Changes to a nanobody modelled against a Salix TF-B3 domain-containing protein

Target, a TF-B3 domain-containing protein from Salix (possibly a single domain of it): MEVFNKELKPTDIHHRFSVPSRSLQYIDFAGEFSVDLRVQDSSGELRLIRCRKRHGDYAKPELSKGWRKYVADYELRVGDRVVLLAEEDRRLGSQYRIEAMRTINLFGHEVWGGLPRAN

Starting nanobody, numbered sequentially along the chain: QVQLVESGGGLVQAGGSLRLSCAASGSISLALLHGWYRQAPGKQRELVAAITSQGITLYADSVKGRFTISRDNAKNTVYLQMNSLKPGDTAVYYCNLLRPSSYYDRDYWGQGTQVTVSS

Folding the sequences together gives this model.
Amino acid sequence: MEVFNKELKPTDIHHRFSVPSRSLQYIDFAGEFSVDLRVQDSSGELRLIRCRKRHGDYAKPELSKGWRKYVADYELRVGDRVVLLAEEDRRLGSQYRIEAMRTINLFGHEVWGGLPRAN
Amino acid sequence: QVQLVESGGGLVQAGGSLRLSCAASGSISLALLHGWYRQAPGKQRELVAAITSQGITLYADSVKGRFTISRDNAKNTVYLQMNSLKPGDTAVYYCNLLRPSSYYDRDYWGQGTQVTVSS
Repeated sequence: MEVFNKELKPTDIHHRFSVPSRSLQYIDFAGEFSVDLRVQDSSGELRLIRCRKRHGDYAKPELSKGWRKYVADYELRVGDRVVLLAEEDRRLGSQYRIEAMRTINLFGHEVWGGLPRAN
Repeated sequence: QVQLVESGGGLVQAGGSLRLSCAASGSISLALLHGWYRQAPGKQRELVAAITSQGITLYADSVKGRFTISRDNAKNTVYLQMNSLKPGDTAVYYCNLLRPSSYYDRDYWGQGTQVTVSS
């Protein structure tokens, strides 16, 4: 199940990832304002990435702790696309999968290529 | 630093087949894209075939249905199977590897292997 699919903006790269508000329906905060998501990346590494929501109108939720390390490990940049998927079977707790893609220009057309881990 | 070494070129009669190999000194799993290019005398280098990190393949119209790009990650090798060769396929064939970066992606090139198709 797709939680979000977003093209990265400068603030997502240099600060915190701004999570689309509609994605909150797929994230259980258990009454708190912060939850550490268990996220598997495309290399198979399991990561903890914190999702935080804030008080106040118009404040978007964010990915914070763990997000910048993911950016560094995959050498993400503005224009890349990141997809977060929820696992279908959650008997052992909530688990997510994260993928990143980059446009490649081939034969005069842009094609999305899956990003491998840079390191 | 990645070094690429092509092999498998040679002289072949029209209608024949050749299999080109491109051995990489580093892990090809770190590549966004692998490609085969060719350059005939007096012509510009042109993309022949490409394979993305997720296994999606693309081909120039002139070789579609005759050439197949593939890779073997365990051997750090990319292949180009060339069937039904025509004299117009005569060229130096270059292996290319594109590595992602947070600034700009980087191309690595082999030295080339000559393919000559006689009528």

The structures and binding effects described here, however plausible, are computed and have not been measured.

The first step makes the changes L32W, P100M and D105E in the starting nanobody, and predicted affinity is far lower. Originally, binder L32 in CDR1 rests against target R102, I104, G113 and L115. In CDR3, P100 lies against target L115 and P116, and D105 forms salt bridges with target R77 and R102. The variant cannot be placed reliably, and the starting design remains the running best.

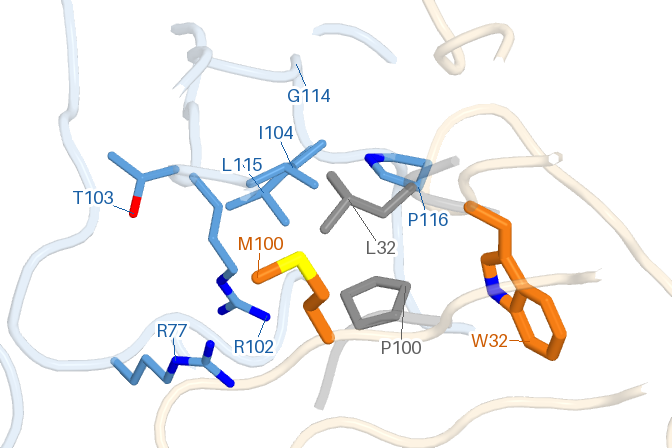
L32W and P100M on the earlier pose near target R102, I104, L115 and P116, with old side chains gray, new ones orange and target residues blue. Here and below, any dashes link polar atoms that lie close in one sampled model; the text counts only contacts that most of the models share.

At the same positions, L32I, P100N and D105N rank far worse than the running best. No dependable binding mode emerges. Isoleucine reshapes the side chain at 32, while the asparagines remove the proline ring and the negative charge that paired with the target's arginines. Any of these could be responsible.

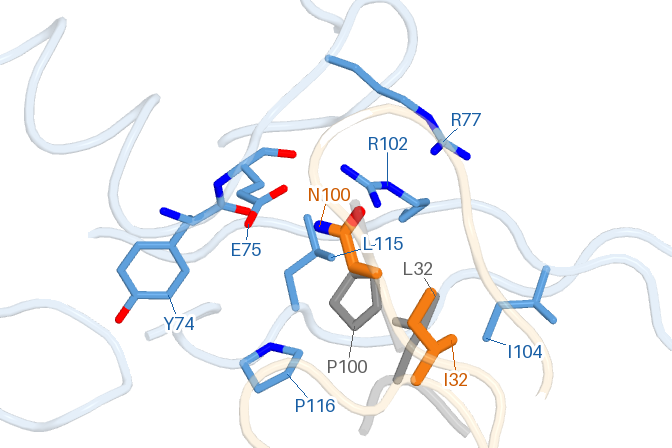
L32I and P100N on the earlier pose, near target R77, R102, I104, L115 and P116.

S102G, alone in CDR3, is predicted to destabilize the complex greatly. Binder S102 touches target E75 and hydrogen-bonds to it through its own backbone, whereas the variant has no trustworthy placement. Glycine could still make that bond, so the likelier cause is lost side-chain contact or a more flexible loop.

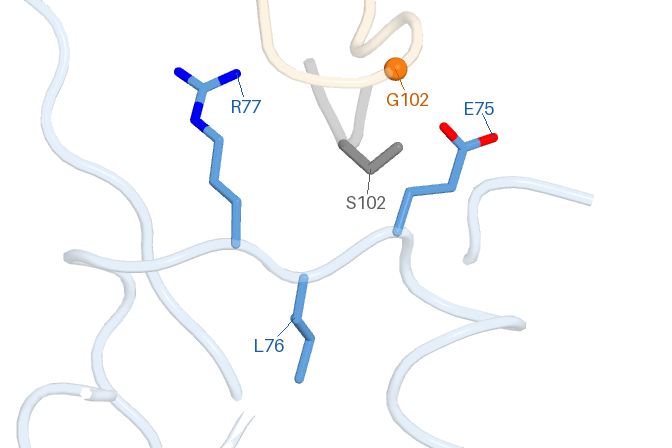
S102G on the earlier pose, beside target E75, L76 and R77.

With S53K in CDR2 and Y104I in CDR3, the nanobody is predicted to bind much more weakly. Binder S53 hydrogen-bonds to the backbone of target G114, while binder Y104 only grazes target R77. The new geometry is unresolved. A long lysine may fit poorly so near the target backbone, but its effect is not isolated.

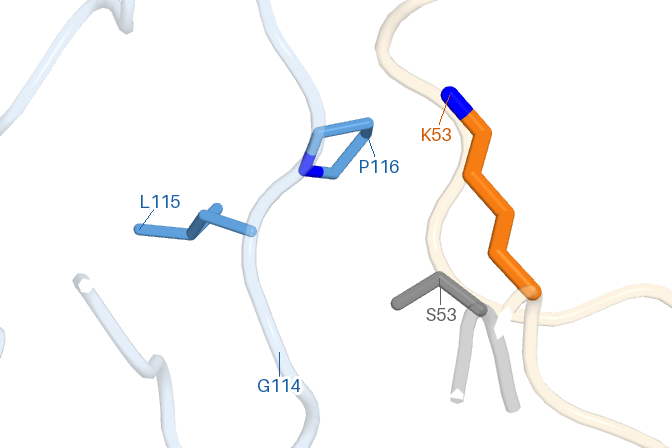
S53K on the earlier pose, beside target G114, L115 and P116.

For Q54N in CDR2, predicted affinity is much higher. The glutamine merely leans on target G114, whereas asparagine hydrogen-bonds to the backbone of target W112 and G114 and lies against G113 and G114. Binder I56 and L58 also gain contact with target V111. The shorter side chain probably positions its amide better along this glycine-rich strand, where the backbone is accessible. This variant becomes the running best.

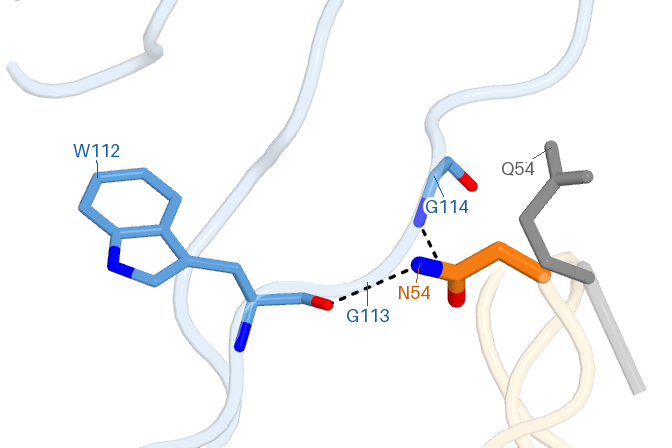
Q54N with target W112, G113 and G114.

The next step combines L58M and S102R, and it ranks better. In CDR2, M58 keeps the leucine's contacts with target L106 and F107 and trades V111 for H109. Binder R102 retains the serine's interactions with target E75, although binder Y103 loses a backbone hydrogen bond to target R77. Flexible methionine may suit the hydrophobic patch, and arginine may complement the nearby glutamate, though no salt bridge appears. Both changes are carried forward, with neither credited separately.

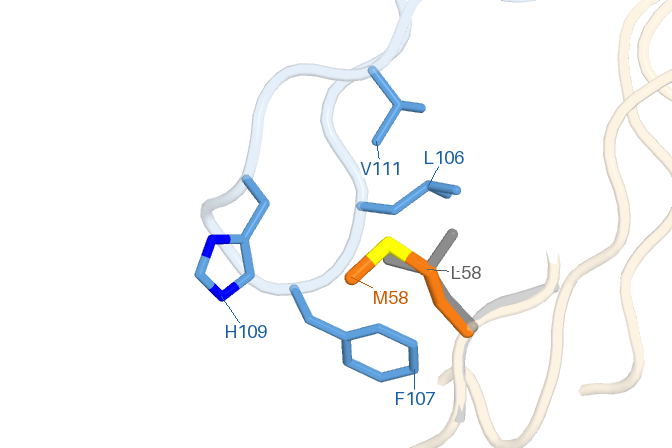
L58M with target L106, F107, H109 and V111.

L32Y together with R99S is predicted to destabilize the complex severely. Binder L32 sits against target R102, I104 and G113, while R99 in CDR3 only brushes target A118. The variant finds no reliable position on the target. A bulky ring at the well-packed position 32 is the more natural suspect, though this is an inference.

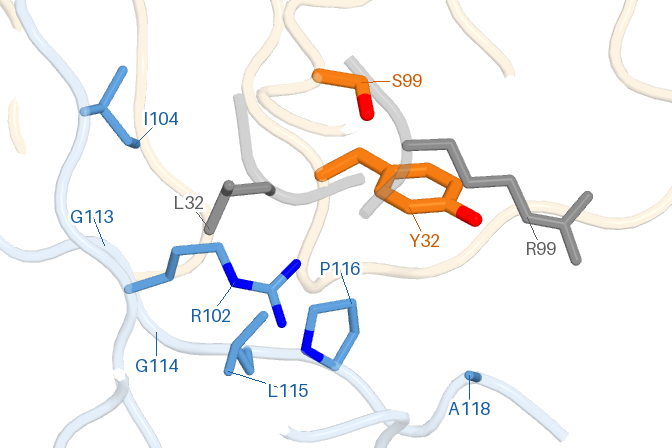
L32Y and R99S on the earlier pose, near target R102, I104, G113 and A118.

Predicted affinity is far lower with I56L, S101N and D105Y. Tyrosine at 105 contacts target R102 and hydrogen-bonds to the backbone of target T103, but the aspartate's salt bridges are gone. Binder N101 keeps the serine's backbone hydrogen bond to target R102 and drops the one to R77, and binder L32 loses contact with target R102. There are also gains, as binder L56 rests against target V111 and binder R102 bonds to the backbone of target L76. These apparently cannot replace the charge pairing and packing around the target's arginines.

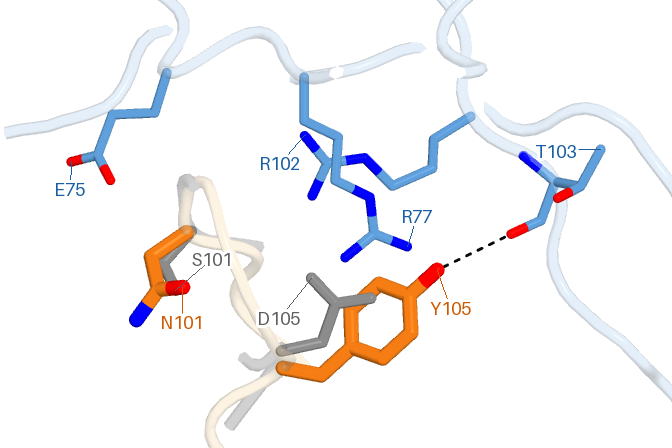
D105Y and S101N with target E75, R77, R102 and T103.

A variant carrying H34M, M58H and D107S is predicted to bind more weakly. Binder positions 34 and 107 make no lasting contact before or after. Histidine at 58 keeps target L106 but gives up F107 and H109, and binder N54 loses its hydrogen bond to target W112. The more polar ring may cover this patch less well than methionine does.

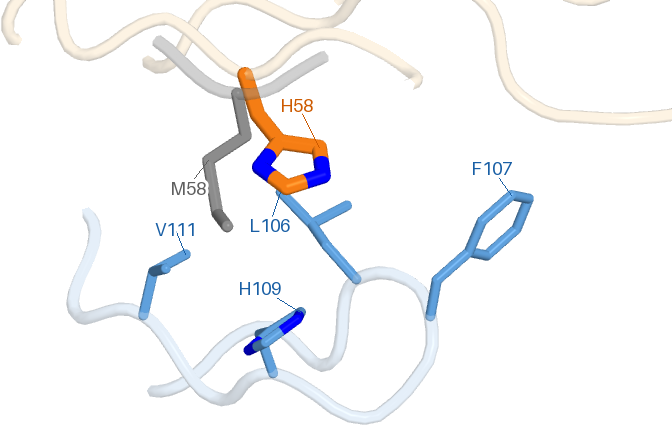
M58H with target L106, F107, H109 and V111.

A31M and H34Y in CDR1, with R99K in CDR3, are predicted to stabilize the complex. With old and new residues alike, binder position 31 only skims target P116, position 99 only skims target A118, and position 34 has no persistent partner. The contacts do not explain the gain. All three changes enter the running best.

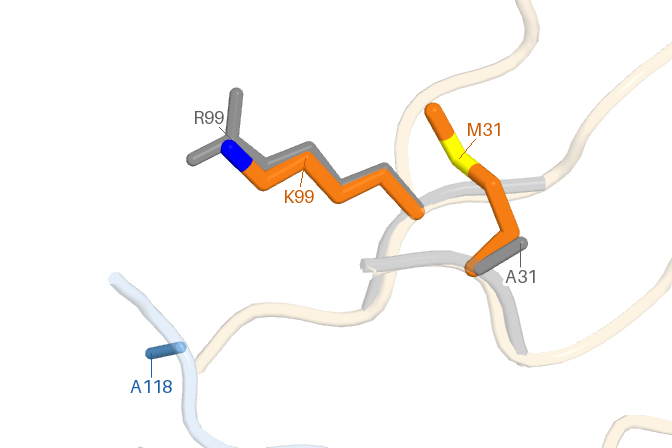
R99K and A31M, shown with target A118.

S53R paired with S101R ranks far worse. The serines' hydrogen bonds, from binder 53 to target G114 and from binder 101 to target R77 and R102, disappear, and neither new arginine finds a stable partner. The nanobody shifts, bringing its S29 and M31 to target E99 and pulling its L32 off target R102, I104 and G113. Both sites may lack room for arginine, and at 101 it could also be repelled by the target's positive charges.

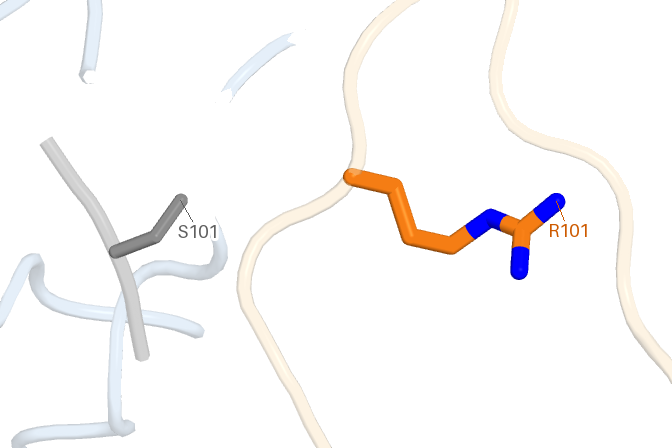
S101R, with the old binder laid onto the new pose and no target residue near enough to draw.

With L32N as the only change, predicted affinity is much lower. Leucine's contacts with target R102, I104, G113 and L115 all vanish, and the nanobody docks differently. Because asparagine is similar in size but polar, the result suggests that this site depends on hydrophobic packing.

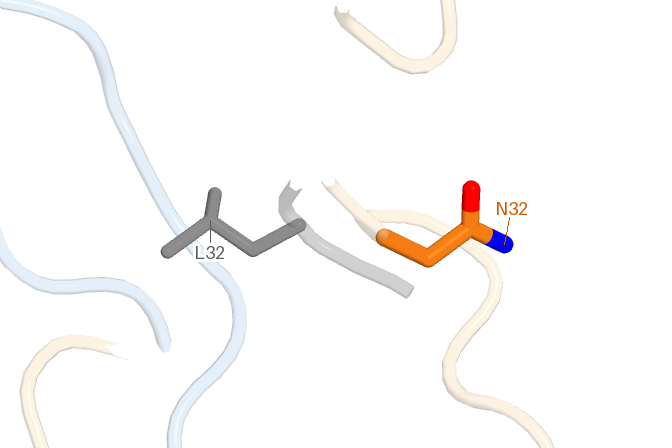
L32N, with the old binder laid onto the new pose and no target residue within drawing range.

The combination of L33Y, T52F and S101R is predicted to bind far more weakly. Binder L33 in CDR1 lies against target I104 and L106, and T52 in CDR2 lightly touches target I104, L106, V111 and G113. No credible arrangement is found for the variant. The aromatic rings may crowd this shared surface, but S101R, which also featured in an earlier loss, could be enough by itself.

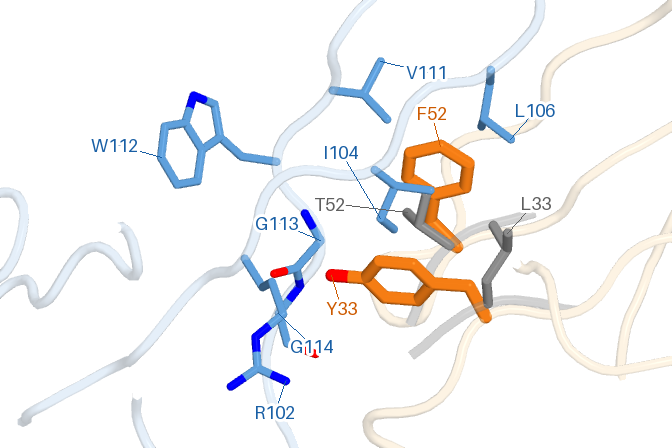
L33Y and T52F on the earlier pose, near target I104, L106, V111 and G113.

L30F, N54S and R102G together rank worse. The nanobody takes up another orientation, in which position 30 in CDR1 leaves target N119 and only grazes target E99. Binder S54 makes none of the asparagine's bonds to target W112 and G114, and binder G102 loses target E75. Glycine at 102 was unfavorable alone earlier and may contribute again.

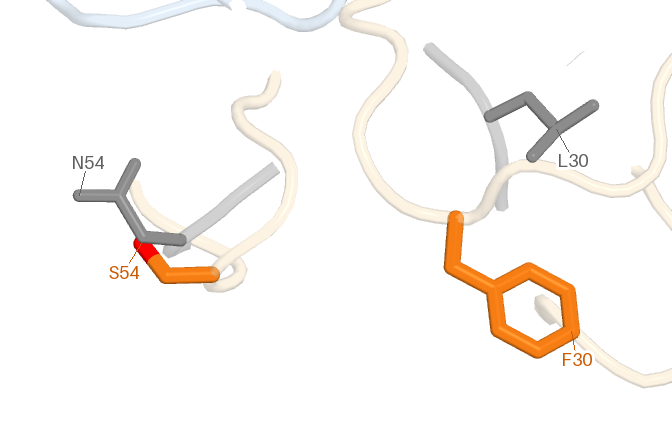
N54S and L30F, with the old binder laid onto the new pose and no target residue close enough to show.

On its own, the binder change R102I is predicted to destabilize the complex strongly. The backbone hydrogen bond and contact with target E75 are lost, and the isoleucine meets target R77 in a different binding mode. As serine and arginine both hold E75 while glycine and isoleucine do not, the position seems to prefer a polar side chain over any particular size.

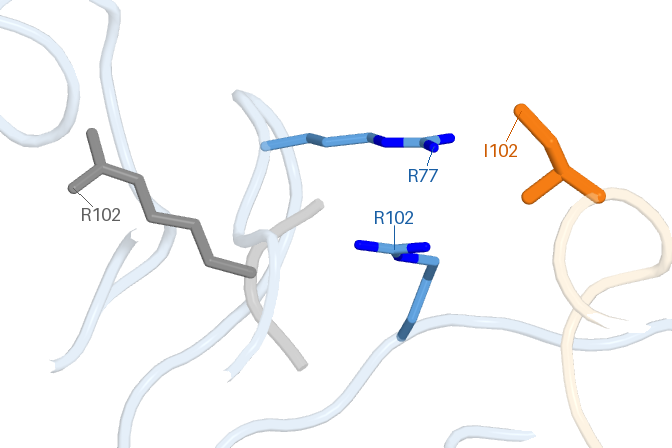
Binder R102I with target R77 and R102, the old binder laid onto the new pose.

Predicted affinity drops sharply for M31I, N54D and Y104I. In a changed docking geometry, binder I31 leaves the edge of target P116 for E99, M101 and G114, and binder I104 loses the tyrosine's faint contact with target R77. Binder D54 makes none of the asparagine's contacts along target W112 to G114. Aspartate has the same shape but cannot donate a side-chain hydrogen bond to a backbone carbonyl, which may be part of the cause.

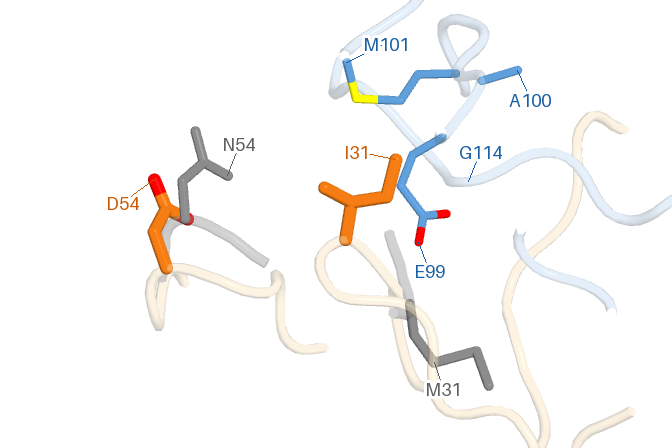
N54D and M31I with target E99, M101 and G114, the old binder laid onto the new pose.

A step with S29N, R102L and Y103S ranks far worse. Binder L102 gives up target E75 and only brushes R77, while binder S103 loses the tyrosine's light touch on R77. The nanobody slides, so that its residue 29 moves from near target P116 to S42 and its L32 leaves target R102, I104 and G113. This fits a polar preference at binder 102, although the other changes may share the blame.

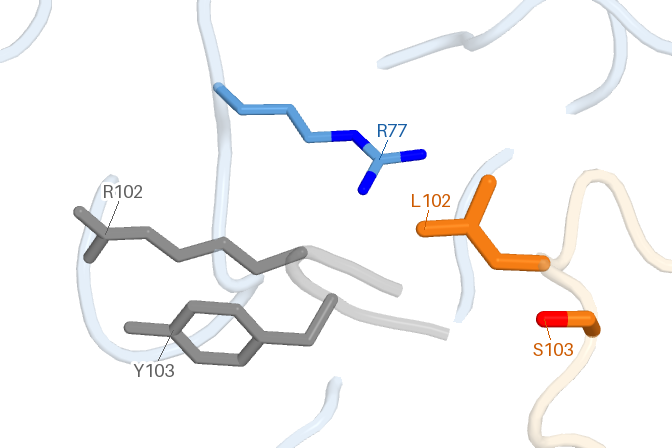
R102L and Y103S with target R77, the old binder laid onto the new pose.

Y59I, a single change in CDR2, is predicted to bind more weakly. The tyrosine makes marginal contact with target F107, and isoleucine makes no sustained contact. So small a difference hardly explains the loss, and the ring may instead help support the neighboring binder M58.

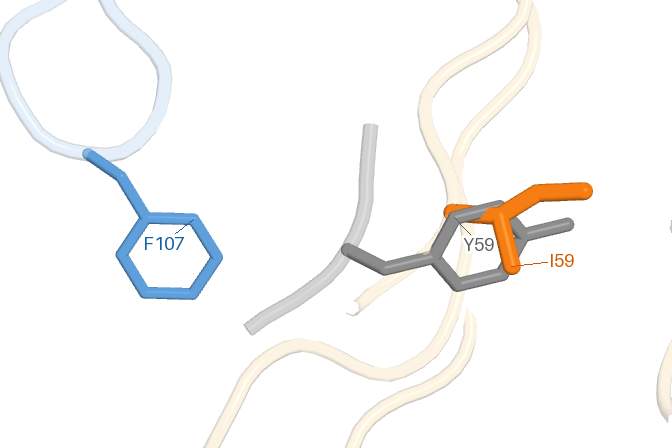
Y59I beside target F107.

L32K with M58L is predicted to destabilize the complex greatly. Binder L32 had nestled against target R102, I104, G113 and L115, and M58 against target L106 and F107, but the variant's placement is uncertain. Leucine at 58 supported a well-defined interface earlier, so suspicion falls on the lysine, which would bring positive charge into a largely hydrophobic site beside target R102.

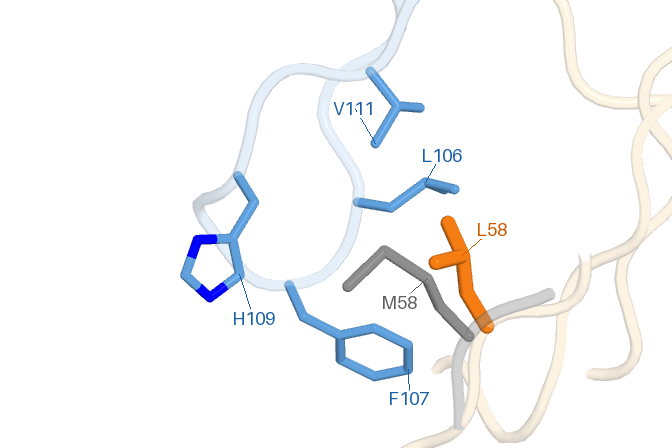
M58L on the earlier pose, with target L106, F107, H109 and V111.

The best design overall carries A31M, H34Y, Q54N, L58M, R99K and S102R. It ranks far better than the starting nanobody, and its interface is predicted with confidence.

Final sequence: QVQLVESGGGLVQAGGSLRLSCAASGSISLMLLYGWYRQAPGKQRELVAAITSNGITMYADSVKGRFTISRDNAKNTVYLQMNSLKPGDTAVYYCNLLKPSRYYDRDYWGQGTQVTVSS

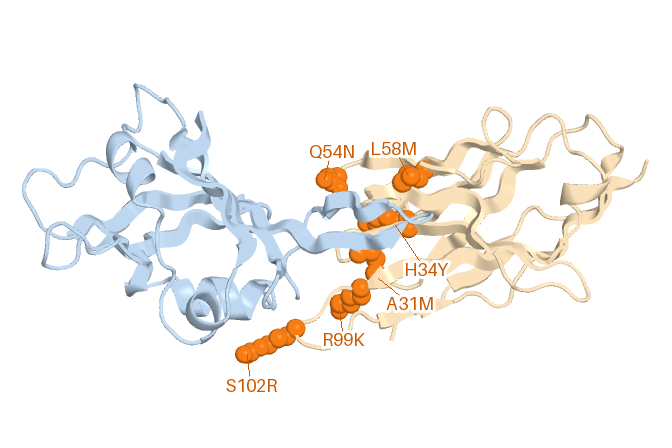
The whole final complex, with the target pale blue, the binder pale orange and side chains that differ from the start as orange spheres.

Against this target, the predictions favor nonpolar packing combined with precise backbone hydrogen bonds. Binder L32 belongs against target R102, I104, G113 and L115, and every variant replacing it ranks far worse, although only asparagine is tested alone. Binder L33, L47, A50, M58 and A60 cover the hydrophobic surface of target I104, L106 and F107, while binder P100 covers target L115 and P116. Along target W112 to G114, the favored residues are a small hydroxyl at binder 53 and asparagine at 54, the one gain traced to a single change. In CDR3, the predictions favor serine at 101 and aspartate at 105 facing target R77 and R102, and a polar serine or arginine at 102 facing target E75.

The predictions argue against a polar residue at binder 32, glycine or an aliphatic residue at 102, and isoleucine in place of Y59. On weaker evidence from combined changes, they also discourage aromatic rings at 32, 33 and 52, long basic side chains at 53 and 101, and loss of the amide at 54 or the negative charge at 105.